# Designing a minibinder for Hydra diamine acetyltransferase 2

The target is diamine acetyltransferase 2 from Hydra vulgaris.

Target sequence: MNYDKYIYWNMKSIQIRHAGINDCDGVIDMIKELAIFQNFGSSEITNTSNILIRDGFGSGEKWFQIFVAEANKKENEEEKMLVGFVLFFRSYSSWNGRILRIDDIYVKPEFRGNGVGTKLLKEVAKEAIKENCVRIHWNVLDWNENAKKFYEKCGAKVESDWQMWVLKGESLQNFVKS

Starting binder: MVIIAVYEEDDVDDPELLAELRRENKGLETVEDVEAALRELKAKGVDITDEDIERILSDVRSLGKILVRIRFV

Here is the predicted structure of the unmutated complex.
């Protein structure tokens, strides 16, 4: 058993902040951890730290934003560790206007149940209000009842009338050629 | 690994989290209760020093009504 170490935190010491370039390696690691939790192989993740930097932190159009949750590694150390993140982006409803869409929200297993997920979601909600968005959207895997219950407690409701359709890979390439 | 989380009760906005914390905080309502729990962790081989315990208790003393959660991971 691995009980010889401890982490102490005061809830006020958990910081939610915008990710910087130096966080991208840690965010990719957490994306891979989430994929494994969701029963996907980490090899299905083709995104990389360099691609995140290009698309979210470069000089061009930003395709997404990230908040990270950060904690101290040990008492009296200046070292920090990422314990969660949320990746989101601007979207649009032709009917209603601006939307923020969350692609991923994740909290490391050992930090779950302490309000970190709520803090991350609240930061996106604050951003949505600041930008005059009409709502926040995200998807939940069909089998993930714990996540559904969490989101229902937050006041979210499922919209089951729509299906997400995908055209990808060779089918996308062939469609353009035909 | 052992995770020791300290909350100030008035800062906990999520009612369900608050209810969970209150259930888990039974027997951890005083500074003396928290000290006894931390010393038990040390006795069980957790790498927590007397100095660490005093720093945590200093936080506990400095907050208003507190809730403490100890989780084994």
């Amino acid at each position: 058993m691995n009980y010889d170490k401890y982490i102490y935190w005061n809830m006020k010491s958990i910081q939610i902040r915008h990710a910087g370039i130096n966080d991208c390696d840690g965010v990719i690691d957490m994306i891979k951890e989430l994929a494994i939790f969701q029963n996907f192989g980490s090899s299905e993740i083709t995104n990389t730290s360099n691609i995140l930097i290009r698309d979210g932190f470069g000089s061009g159009e930003k395709w997404f934003q990230i908040f990270v949750a950060e904690a101290n590694k040990k008492e009296n150390e200046e070292e920090k560790m990422l314990v969660g993140f949320v990746l989101f982006f601007r979207s649009y409803s032709s009917w209603n206007g601006r939307i923020l869409r969350i692609d991923d929200i994740y909290v490391k297993p050992e930090f779950r149940g302490n309000g970190v997920g709520t803090k991350l979601l609240k930061e996106v909600a604050k951003e949505a209000i600041k930008e005059n968005c009409v709502r926040i959207h995200w998807n939940v895997l069909d089998w993930n009842e714990n996540a559904k219950k969490f989101y229902e407690k937050c006041g979210a409701k499922v919209e089951s009338d729509w299906q997400m359709w995908v055209l990808k890979g060779e089918s996308l390439q062939n469609f353009v050629k035909s | 690994m052992v995770i020791i989380a300290v909350y100030e009760e008035d800062d906990v906005d999520d009612p369900e989290l608050l209810a969970e914390l209150r259930r888990e905080n039974k027997g951890l309502e005083t500074v003396e209760d928290v000290e006894a729990a931390l010393r038990e962790l040390k006795a069980k081989g957790v790498d927590i020093t007397d100095e660490d315990i005093e720093r945590i208790l200093s936080d506990v003393r400095s907050l208003g009504k507190i809730l403490v959660r100890i989780r084994f991971v």

Every structure and outcome here comes from computation, and none has been measured in an experiment.

## The binder's loops and the target's Y6

We begin with D14Q, which leaves predicted binding about the same. Binder D14 lies in a loop and only grazes the target's T118. Glutamine is longer and uncharged, but its contacts with target G115, T118 and F150 are just as faint. The starting design remains the current lead.

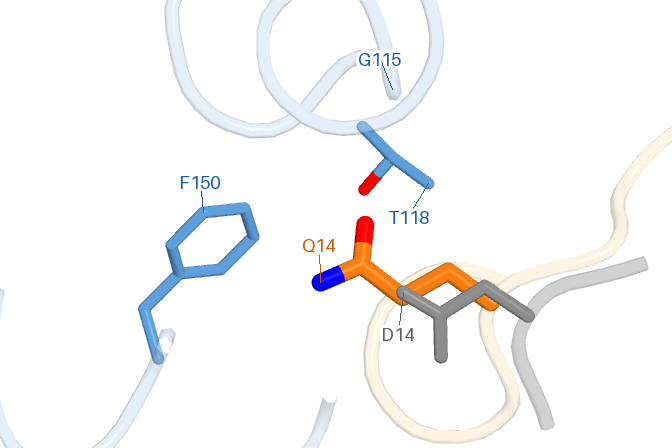
D14Q beside target G115, T118 and F150, with the old side chain in gray, the new one in orange and the target's residues in blue. Here and below, any dashes link polar atoms that lie close in one sampled model; some don't hold up in repeat predictions, and the text doesn't count them.

The mutant I48A also comes out level in the prediction. In another binder loop, I48 rests against the target's Y6. Alanine still reaches that ring, although binder V2 loses touch with it. The bulk of isoleucine seems dispensable here, and the lead is unchanged.

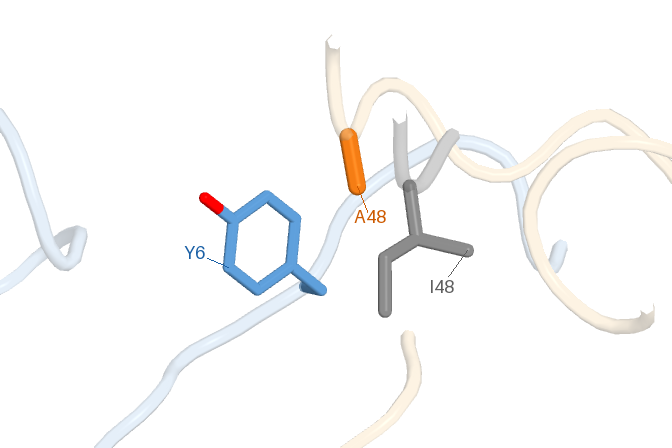
I48A next to target Y6.

What about a larger residue? I48Y/L63N makes no real difference to predicted binding either. Tyrosine keeps the contact with target Y6, while loop position 63 has no lasting partner as leucine or asparagine. The binder gains contacts with target M1, Y3 and D4 and loses some with Y8, W9 and E110, which may cancel out. We keep the starting design.

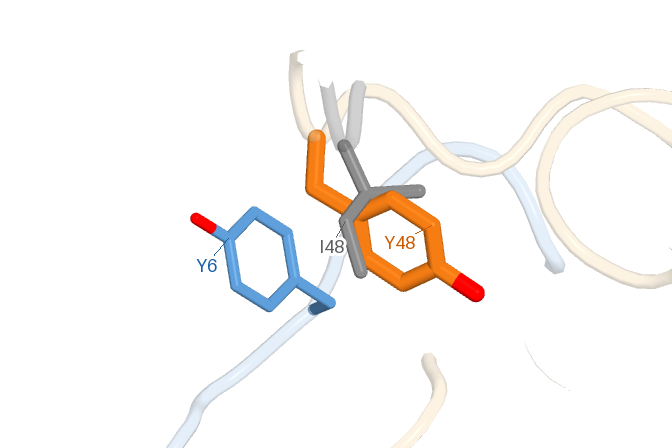
I48Y next to target Y6.

## The paired strands and their flanks

Y7V/V73R is predicted to weaken binding. Y7, on the binder's first strand, lies against target M11 and hydrogen bonds to N114, while V73, on its second strand, touches target E110. The mutant has no reliable modelled placement, so we cannot inspect its contacts. Valine lacks tyrosine's reach and hydroxyl group, a plausible cost, but the arginine may share the blame. Neither replacement is kept.

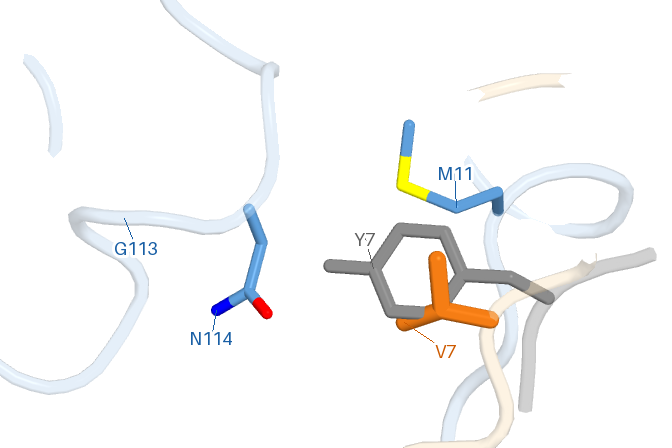
Y7V with target M11, G113 and N114.

With V46M/E51D, the design comes out ahead in the prediction. Binder loop residue 46 contacts target Y6 both before and after, and position 51, in the third helix, has no stable partner either way. Elsewhere, binder M1 picks up target K5, while binder I3 and V73 leave target E110. Flexible methionine may settle better against the aromatic ring, though the contacts do not clearly explain the gain. This mutant becomes the current lead.

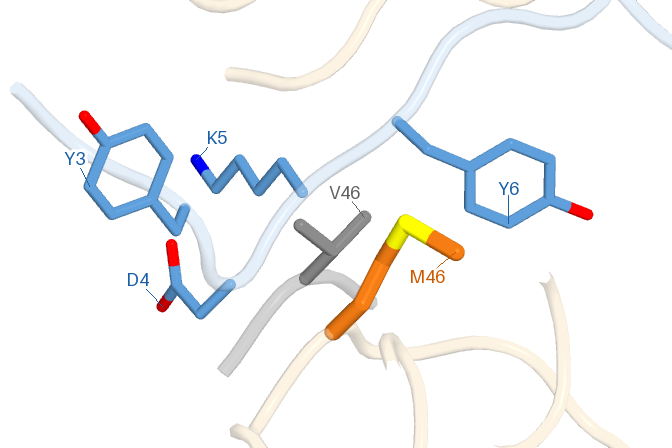
V46M beside target Y3, D4, K5 and Y6.

The single replacement I4T is predicted to bind far worse, and we discard it. Binder I4 sits in the middle of the first strand, which pairs with a target strand to form a shared sheet. Its backbone hydrogen bonds to target I7 and W9, and its side chain lies against Y8. With threonine, the complex cannot be modelled with confidence. Threonine is also branched and suits a strand, so the likely problem is a smaller, polar side chain where the ring needs hydrophobic cover.

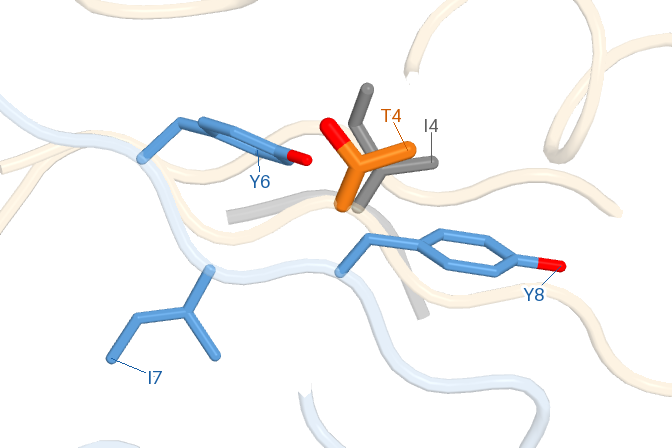
I4T with target Y6, I7 and Y8.

Next, L63I/R71E is predicted to strengthen binding. Binder L63 only brushes target N10 and K12, whereas isoleucine packs against K12, whose long hydrocarbon stem can suit a nonpolar neighbor. On the binder's second strand, R71 makes a marginal contact with target E110, and glutamate makes no lasting one. Binder D13 and D14 also gain hydrogen bonds to the backbone of target G115 and G113, respectively. This pair alone cannot tell us which replacement helps, and both enter the current lead.

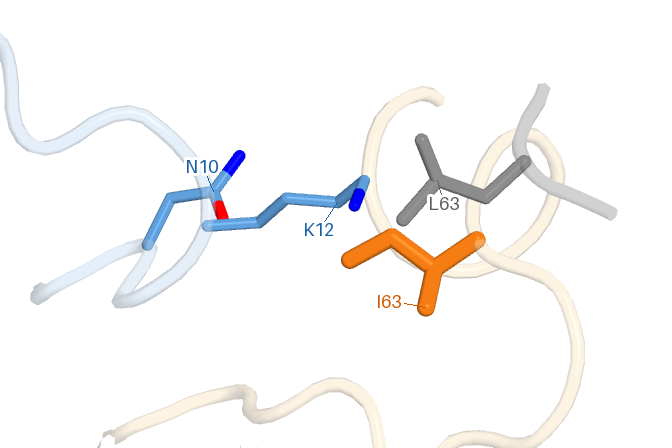
L63I beside target N10 and K12.

## Around the target's Y8

I48M/D59L falls far behind in the prediction. Binder I48 contacts target Y6, and D59, in the third helix, lies against target Y8 and hydrogen bonds to both Y8 and N10. The mutant yields no trustworthy arrangement of the chains. Position 48 has already tolerated alanine and tyrosine, so suspicion falls on leucine at 59, whose side chain cannot make those bonds. The lead stays as it is.

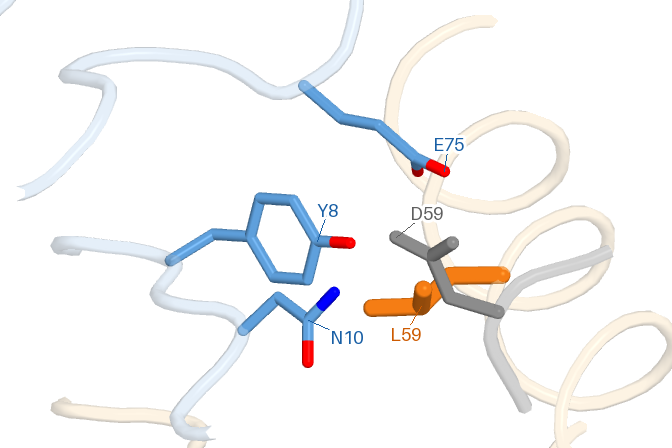
D59L with target Y8, N10 and E75.

V6A/I63A is also predicted to bind much worse, and is dropped. On the binder's first strand, alanine retains V6's contact with target Y8 and its backbone bonds to W9 and M11. At position 63, however, the contact with target K12 disappears. So do binder D11's salt bridge to K12 and binder D13's bond to target G115. Less support around K12 is one reasonable explanation, and alanine's weaker preference for strands is another.

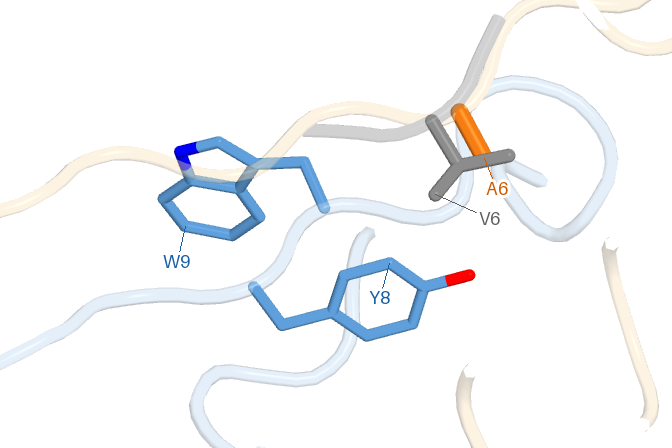
V6A beside target Y8 and W9.

I56V/D59E looks conservative, yet it is predicted to weaken binding sharply. Both binder residues belong to the third helix and press against target Y8, and the mutant finds no dependable position on the target. Valine shortens a hydrophobic contact, while glutamate keeps the charge but may carry it beyond the spot where aspartate bonds to target Y8 and N10. Either could be responsible, and we keep neither.

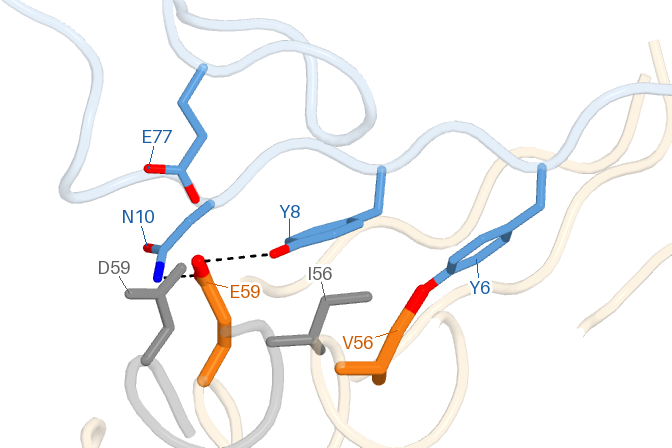
I56V/D59E with target Y6, Y8, N10 and E77.

The mutant A5S/I56P comes out far behind in the prediction too. On the first strand, binder A5 has only a glancing contact with target W9 and M11, while I56 covers target Y8. Again, the modelled complex is too uncertain to read. Proline lacks a backbone amide hydrogen and probably disrupts the third helix, although we cannot clear the serine. The current lead stands.

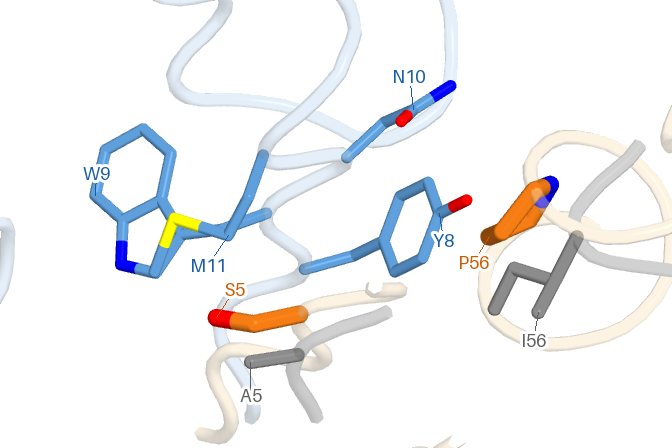
A5S/I56P, laid onto the earlier design's pose, with target Y8, W9, N10 and M11.

## The first strand and the loop beyond it

I3F/A5M is predicted to bind worse than the current lead. Binder I3 and A5 lie on the same face of the strand, with I3 just skimming target I7 and W9, and A5 skimming W9 and M11. Phenylalanine now packs against target I7 and E110, and methionine against W9 and M11. These added contacts do not explain the loss, though two larger residues might crowd each other. We leave both behind.

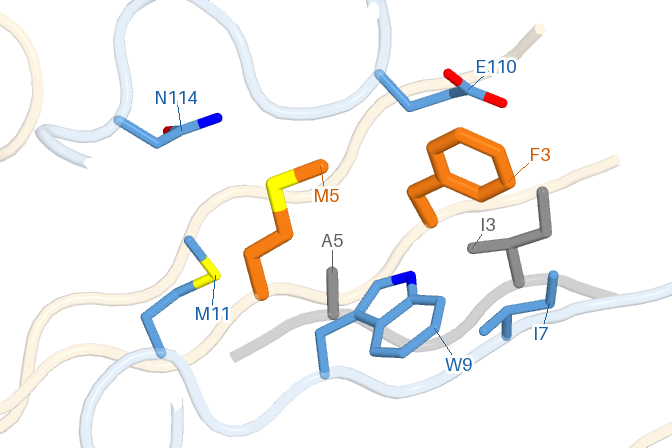
I3F/A5M with target I7, W9, M11, E110 and N114.

For M1W/D13S, the prediction is a large drop in binding. Binder M1 starts the strand, making a backbone bond to target N2 and lying along K5, Y6 and I7. Binder D13 ties its loop to target G113, G115 and K153 through hydrogen bonds. No convincing complex emerges for the mutant. Rigid tryptophan may fit poorly, or serine may fail to hold the loop, and the pair is set aside.

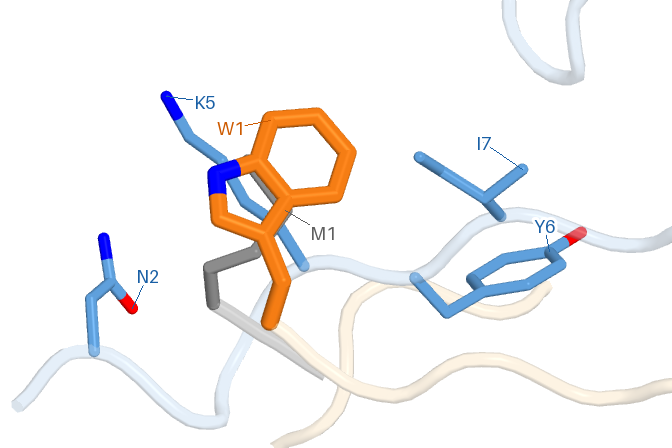
M1W beside target N2, K5, Y6 and I7.

V12A, on its own, comes out far behind in the prediction. Binder V12 is a loop residue that hardly reaches target G113 and N114, yet with alanine the binder's placement becomes uncertain. Direct contacts offer little explanation. Perhaps valine shapes the loop that presents binder D11, D13 and D14 to the target. The lead keeps its valine.

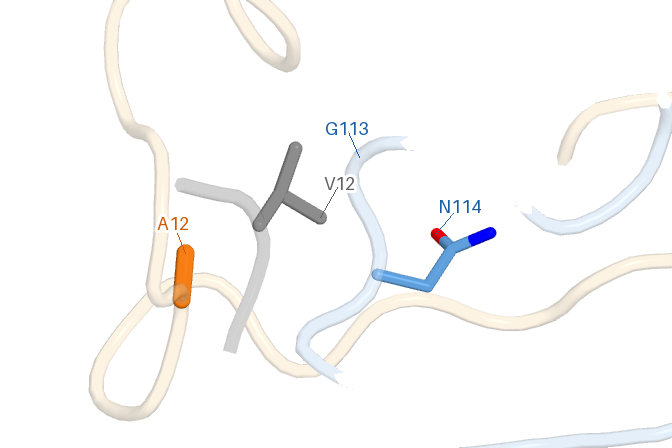
V12A near target G113 and N114.

V2P/E8Q is predicted to weaken binding severely. Near one end of the first strand, binder V2 makes backbone bonds to target K5 and I7. At the other, binder E8 rests against target K12 and forms a salt bridge with it. The mutant gives no reliable complex, but the chemistry suggests trouble at both ends: proline removes a hydrogen bond donor, and glutamine removes the charge. Neither goes forward.

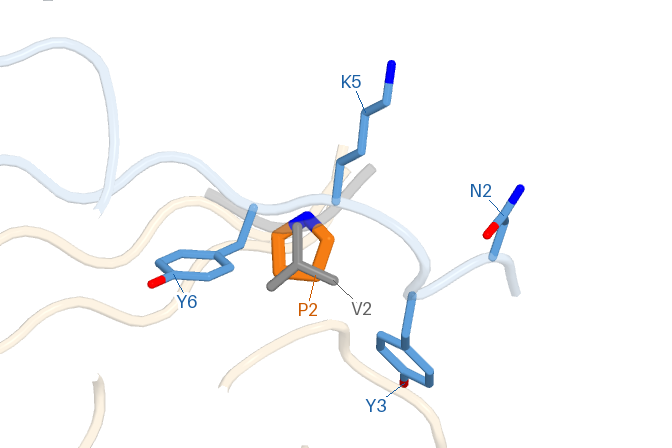
V2P with target N2, Y3, K5 and Y6.

Now A5K, which is predicted to strengthen binding. Where binder A5 scarcely meets target W9 and M11, lysine lays its stem against both and hydrogen bonds to the backbone of target E110. Binder V2 also regains contact with target Y3. The combination of length and a polar tip probably matters, since serine is too short and methionine cannot donate that bond, though both were tried only alongside other replacements. The credit here belongs to A5K alone, and this mutant becomes the current lead.

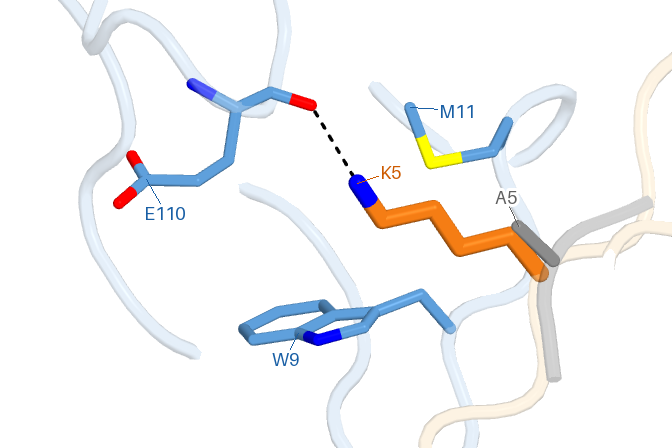
A5K with target W9, M11 and E110.

## The margins of the interface

D51E/E71R restores two starting residues and comes out about even in the prediction. Neither binder position holds a lasting target contact before or after, although binder D11 gains a backbone bond to target G115. This suggests that the earlier paired gains owe more to V46M and L63I than to their companions. The lead retains D51 and E71.

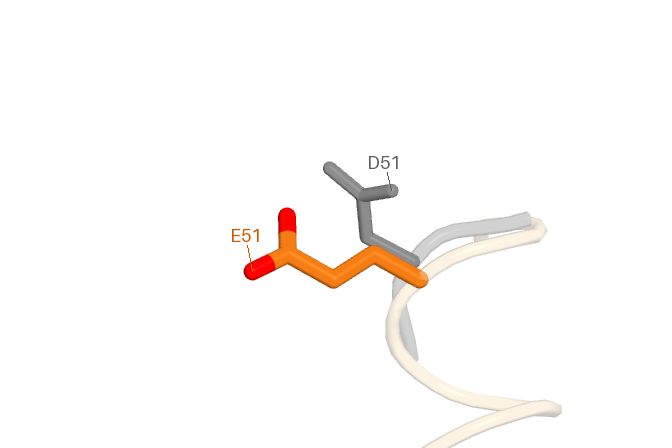
D51E, with no target residue close enough to be drawn.

## What this target asks of a binder

The best design carries A5K/V46M/E51D/L63I/R71E. It is predicted to bind far better than the starting design, and its interface is modelled with confidence.

Final binder: MVIIKVYEEDDVDDPELLAELRRENKGLETVEDVEAALRELKAKGMDITDDDIERILSDVRSIGKILVRIEFV

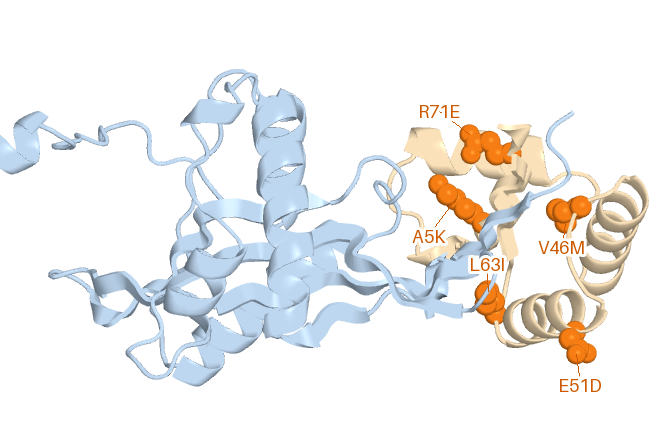
The whole final complex, with the target in pale blue, the binder in pale orange and the side chains that differ from the start as orange spheres.

The predictions favor a binder that pairs with the target's strand from K5 to M11, using the backbone of binder positions 2, 4 and 6. They favor hydrophobic cover for target Y8, supplied by binder I4, V6 and I56, with a short aspartate at 59 to hydrogen bond to target Y8 and N10. On the strand's other face, binder position 5 does best with lysine, which reaches past target W9 and M11 to the backbone of E110.

Along the flanks, the favored design sets binder M46 against target Y3 and Y6, and surrounds target K12 with the branched I63 and the acidic E8 and D11. It also keeps binder M1, Y7, V12 and D13, although only V12 among these was tested alone. Binder positions 14, 48, 51 and 71 appear more forgiving.

The predictions argue against threonine at binder position 4 and alanine at 12. Paired replacements also warn against proline in the pairing strand or third helix, replacing D59, trimming the side chains that face target Y8 and K12, and enlarging binder positions 3 and 5 together with hydrophobic residues.